Tuning a minibinder against a Streptomyces PAP2 family phosphatase

The surface this binder covered was a largely helical patch on a phosphatase PAP2 family protein from Streptomyces. Alanines, leucines, a valine and a proline made it mostly nonpolar, with a threonine among them and several arginines nearby.

Target sequence: MRSPDRHGAALRPAARVLTSSLVRRVDRALTLPVAETEPSRRVWRAVTALGSRPVTYTAVALHCCLGTARGAVRWQPLVVLATGDAARKALSLRIARPRPPEGALTSTHGPSFPSRHTAMALLAVRLISGRRTRRYDGIAAAVAISRVVLRAHWPTDVIGGWALATAWLALARAATSRARTQPYG

Starting binder, 67 residues: DLFAVLKFIYGDDDDFQKALKKVEDSGGNDPDARAELYAAAFRAMLRYIAAMATGDDSSAAAARRDQ

Structure prediction before any mutation:
Amino acid sequence: MRSPDRHGAALRPAARVLTSSLVRRVDRALTLPVAETEPSRRVWRAVTALGSRPVTYTAVALHCCLGTARGAVRWQPLVVLATGDAARKALSLRIARPRPPEGALTSTHGPSFPSRHTAMALLAVRLISGRRTRRYDGIAAAVAISRVVLRAHWPTDVIGGWALATAWLALARAATSRARTQPYG
Amino acid sequence: DLFAVLKFIYGDDDDFQKALKKVEDSGGNDPDARAELYAAAFRAMLRYIAAMATGDDSSAAAARRDQ
């Protein structure tokens, strides 16, 4: 028996797209087994914490402090992280996607799309490692997987978080290049 | 401010706050005190990760970090 989509009447238009038949099929296809034991949940919660605001801001702030850049350029990675965080939050509030109804095995706040931990983790590792190396992308991938395994997000939320972080970094690079080439006064 | 974000995040972490006080007492001009602060921030981050992994005793600390 087909269950009615309880979210259709109350959802914003963008959130209705994210609950469409195609998106639901993709989410089912990418669903992972949830963490079933308490030790397994502890491990995944530690992994997911790497995408949290305290960890990502600390890591990027320390990167800025330990670097050799001077003046405003020194703090640019932290500014990119903070503005990306704000852009993600604005998009999330506009879309207002509900989270998986079964309930998360970790704390959650706000709407489901796009995944904050995924976006923040990818932003942080790429800001620290630089755009030309993928050395630490595995860390962001582990955080991304943790959101699905802990049932905090739909898989498409995680894909959206990765895409947003990638796009934000590209925009920040373009803006930085223009600022560097303009007369300063 | 240089440490404002970390100060807000780790307000309840004694190790971080002691290291921060040393940097503030030196007016930010002591490289050894700054190095100690960076190490304390890293340790506070590890304590936060451990607290989130357990899910229980971190609720007060997690509340401050949500802001």

All structures and binding outcomes here were computer predictions, not measurements.

At the start, the binder's third helix supplied much of the interface. Its Y38 lay against target L62, C65 and L66, while its M45, Y48, I49, M52 and A53 covered a stretch from target A46 to T58. From the first helix, binder L6 and Y10 met target T58. Each mutant was made from the parent sequence, meaning the best design up to that point.

Mutant 1. Following F42L+T54H, predicted binding was essentially unaltered. In the binder's third helix, L42 settled against target L62, which the phenylalanine had only grazed, and H54 met target R42 where the threonine had brushed R45. Binder A53 also gained contacts with both arginines. These additions brought no clear benefit, and neither mutation was kept.

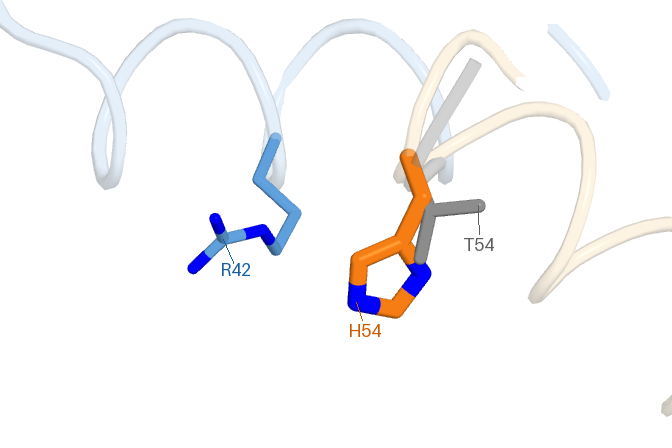
T54H beside target R42, with the old side chain in gray, the new one in orange and the target residue in blue. Here and below, any dashes link polar atoms that lie close in one sampled model; the text follows the consensus of the predictions, so the two can differ.

Mutant 2. The predicted consequence of R64W was a gain in binding. The arginine, in the binder's fourth helix, had made no lasting contact. Tryptophan lay against target R53, P54 and Y57, with a backbone hydrogen bond to R53. An aromatic ring probably suited the proline and tyrosine surfaces, and removing a positive charge near R53 may also have helped. This became the parent sequence.

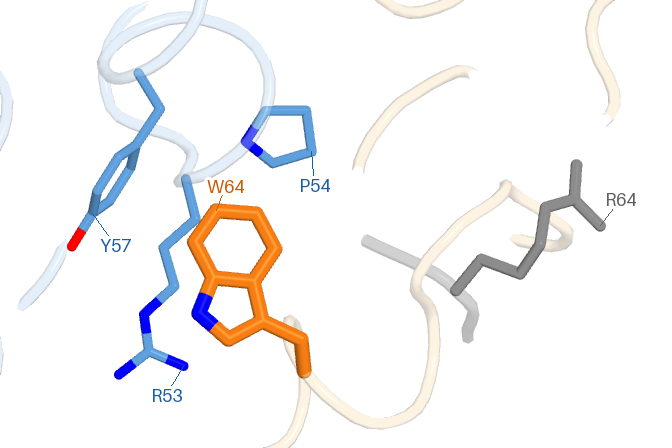
R64W with target R53, P54 and Y57, the old binder overlaid on the new pose.

Mutant 3. Introducing L2P+M52E raised predicted binding. Both positions kept their partners: P2, in the binder's opening loop, touched target W75, and E52, in the third helix, touched target A49. Elsewhere, binder A61 reached target P54, and binder Q67 formed a backbone hydrogen bond to target R53. The binder may have settled differently, but neither mutation could be credited alone. Both were carried forward.

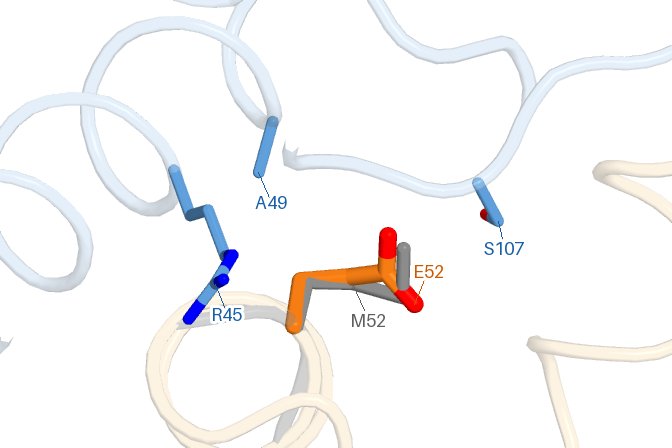
M52E with target R45, A49 and S107.

Mutant 4. Our model estimated that Q17E did not appreciably change binding. Neither glutamine nor glutamate at this second-helix position engaged the target, so the new charge presumably had little to act on. The parent sequence stayed.

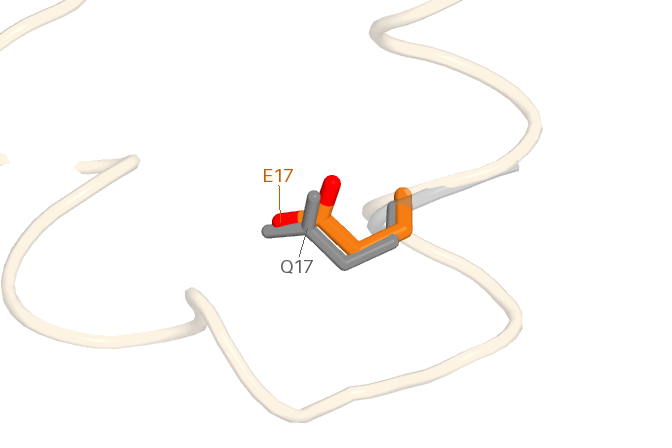
Q17E, with no target residue near enough to draw.

Mutant 5. Given E52W, the binder was expected to bind worse. Tryptophan kept the glutamate's contact with target A49 and added target T48, S52 and H117, so lost contacts did not explain the result. The bulky ring may have been awkward to accommodate beside these polar residues. E52 was retained.

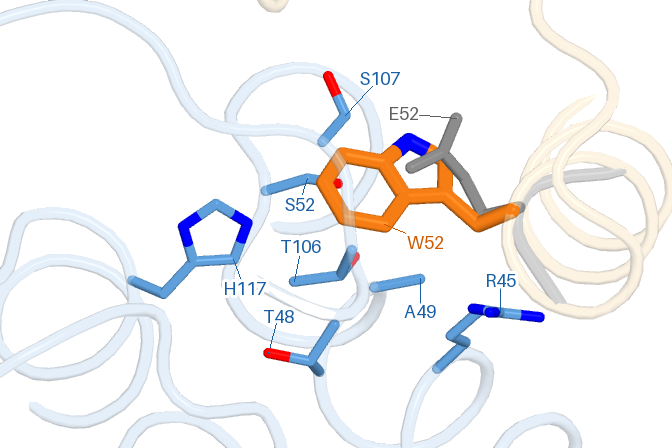
E52W among target R45, T48, A49, S52, T106, S107 and H117.

Mutant 6. With N29K, the modelled complex seemed about as tightly bound as before. This binder loop position had no stable target partner as either asparagine or lysine, and the mutation was dropped.

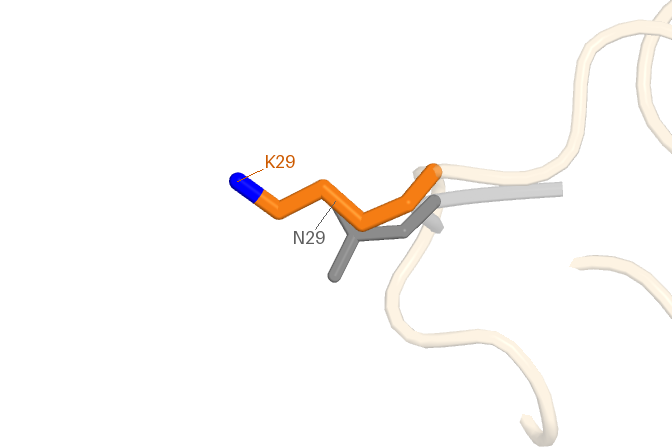
N29K, with no target residue within drawing range.

Mutant 7. Following L6P, predicted binding was sharply reduced. Leucine had rested on target T58 and A61, and proline held neither. Binder V5 also lost target L78, and binder I9 lost target Y57. Proline cannot donate the backbone hydrogen bond a helix relies on, so it probably distorted the first helix as well as removing a nonpolar contact. L6 stayed.

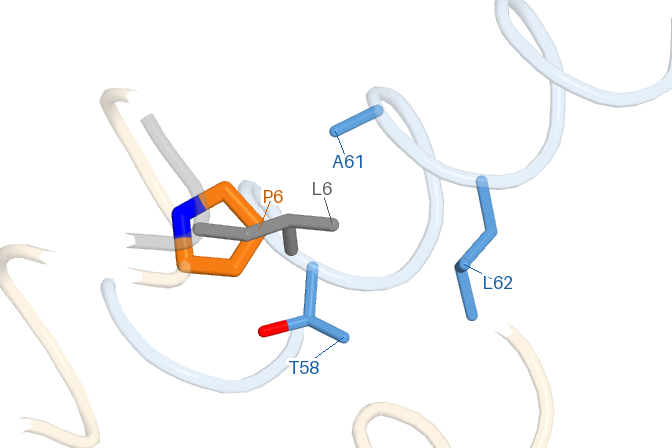
L6P with target T58, A61 and L62.

Mutant 8. For I49Q+A61K, the computed result was a large loss of binding. In the parent sequence, third-helix I49 covered target A46, A49 and V55, and fourth-helix A61 touched target P54. The mutant could not be placed reliably on the target, leaving its contacts unknown. Polar or charged side chains plausibly suited these nonpolar spots poorly, though either mutation could have been responsible. Both were discarded.

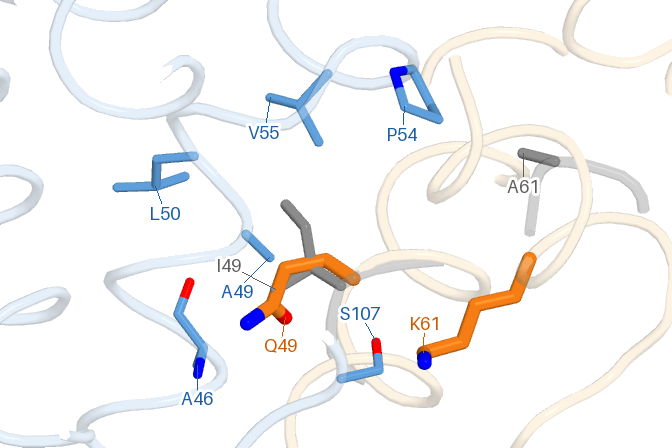
I49Q+A61K overlaid on the parent's pose, with target A46, A49, L50, P54, V55 and S107.

Mutant 9. Introducing D66E left predicted binding roughly intact. The aspartate, in the binder's fourth helix, had touched and hydrogen-bonded to target H109, whereas the longer glutamate found no regular partner. That interaction apparently contributed little. The parent sequence was unchanged.

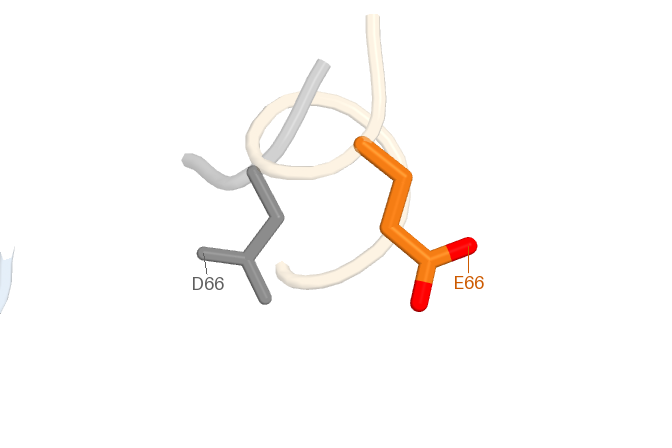
D66E, with the old binder overlaid on the new pose and no target residue close enough to show.

Mutant 10. Our model estimated that Y38V greatly diminished binding. Valine still touched target L62 and L66 from the third helix but no longer reached C65. Binder P2 picked up target A61 and C65 without making up the difference. The small, branched valine probably covered this patch less fully than a tyrosine ring, and it is also a poor helix former. Y38 was kept.

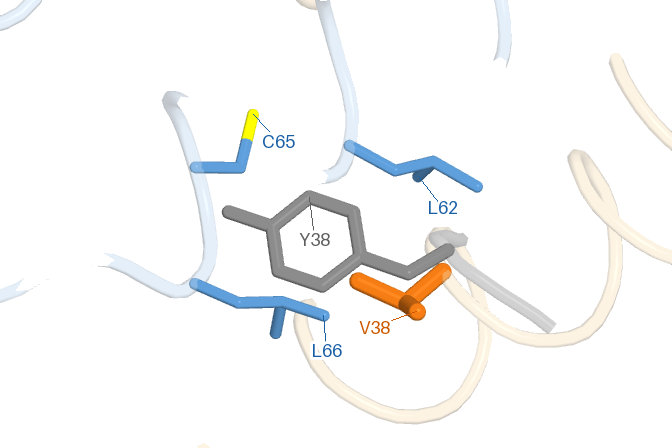
Y38V with target L62, C65 and L66.

Mutant 11. Given E52D+A53E, the binder was predicted to bind far worse. The original third-helix pair had sat against target A49 and A46, respectively, and no trustworthy arrangement emerged for the mutant. Shortening residue 52 may have drawn its charge toward a nonpolar surface, while glutamate at 53 may have crowded target A46. The effects could not be separated, and neither mutation was adopted.

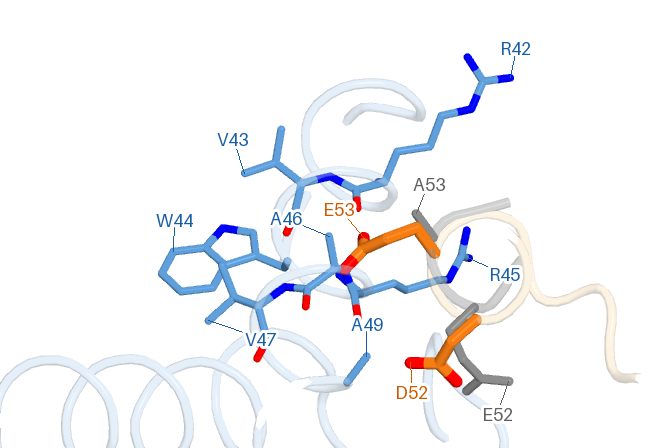
E52D+A53E overlaid on the parent's pose, with target R42, V43, W44, R45, A46, V47 and A49.

Mutant 12. With A53D, the modelled complex seemed more loosely bound. Aspartate gave up the alanine's contact with target A46, and binder A61 lost target P54, although binder W64 regained a backbone hydrogen bond to target R53 that had lapsed in the parent sequence. Despite the nearby target arginines, this spot appeared to prefer a small nonpolar group to an acid, consistent with mutant 11. A53 remained.

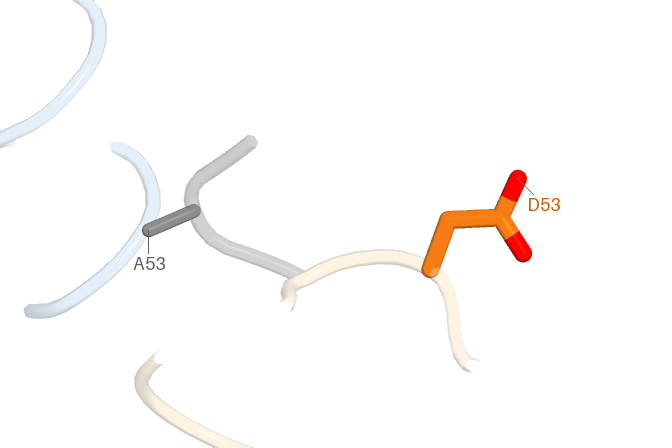
A53D, with the old binder overlaid on the new pose and no target residue near enough to draw.

Mutant 13. Following E52K+Q67S, computed binding was about the same. Lysine kept the contact with target A49 and hydrogen-bonded to target S107. At the binder's tail, serine hydrogen-bonded to target R53, replacing the glutamine's backbone bonds to R53 and K89. Binder W64 and D66 gained backbone bonds to target R53 and R116, respectively, while binder A61 lost target P54. A negative charge at 52 thus seemed dispensable, unless the mutations offset each other. Neither was kept.

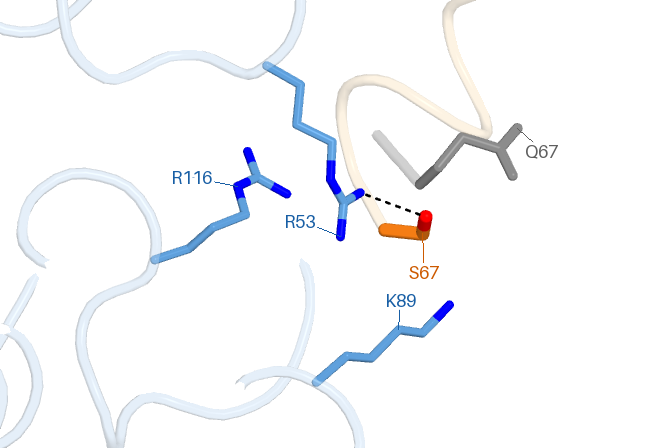
Q67S with target R53, K89 and R116.

Mutant 14. Q67D made no clear difference to predicted binding. The terminal aspartate formed salt bridges with target R53 and K89 in place of backbone hydrogen bonds, and binder W64 again bonded to target R53. At an exposed, flexible chain end, the cost of shedding water and losing mobility may have cancelled the attraction. Q67 stayed.

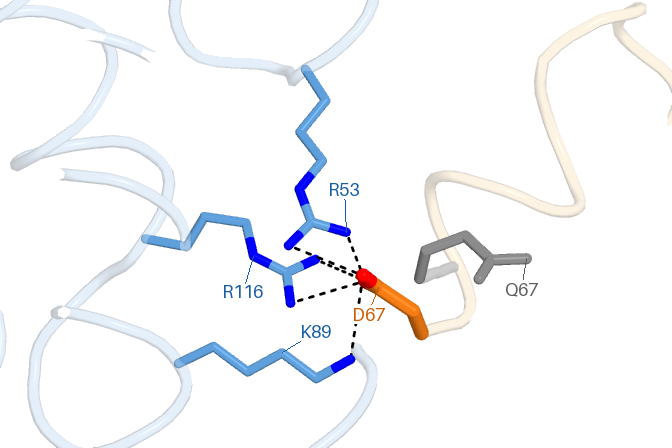
Q67D with target R53, K89 and R116.

Mutant 15. Introducing W64F raised predicted binding. Like tryptophan, phenylalanine lay against target R53, P54 and Y57. It gained a backbone hydrogen bond to R53 as binder Q67 lost one, but that bond from position 64 had also appeared in mutants that did not improve. The contacts therefore left the gain unexplained, though the smaller ring may have fitted more comfortably. W64F was carried forward.

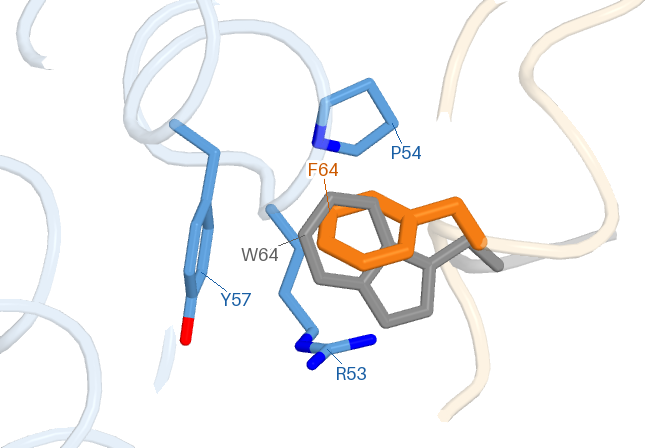
W64F with target R53, P54 and Y57.

The best design overall carried L2P+M52E+R64F and was predicted to bind far better than the starting binder, with a confidently modelled interface.

Final sequence: DPFAVLKFIYGDDDDFQKALKKVEDSGGNDPDARAELYAAAFRAMLRYIAAEATGDDSSAAAAFRDQ

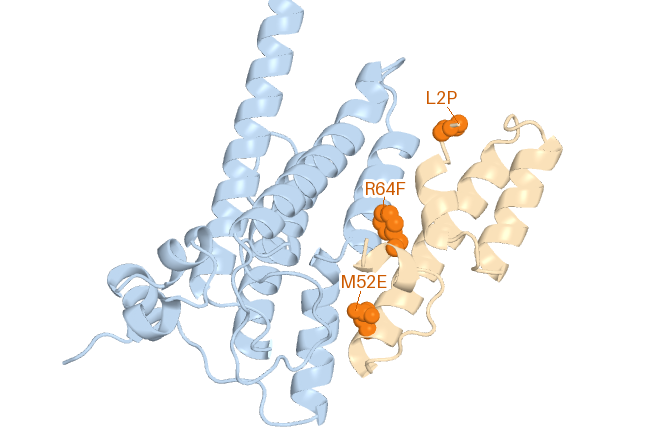
The whole final complex, with the target in pale blue, the binder in pale orange and the side chains that differ from the start as orange spheres.

For this target, the predictions favored nonpolar coverage presented on intact helices. On the binder, that meant leucine at 6 against target T58 and A61, a large ring such as tyrosine at 38 over target L62, C65 and L66, and a small alanine at 53 against target A46. An aromatic residue at binder position 64 suited target R53, P54 and Y57, with phenylalanine ahead of tryptophan. Keeping binder I49 and A61 nonpolar also looked favorable, as did combining P2 with E52, although each of those lessons rested on a paired change.

The predictions argued against proline at binder position 6, valine at 38, tryptophan at 52 and an acid at 53. Extra polar contacts at the tail and new charges away from the interface offered little, so the stronger prospects lay in side chains sized to fit the target's nonpolar surface.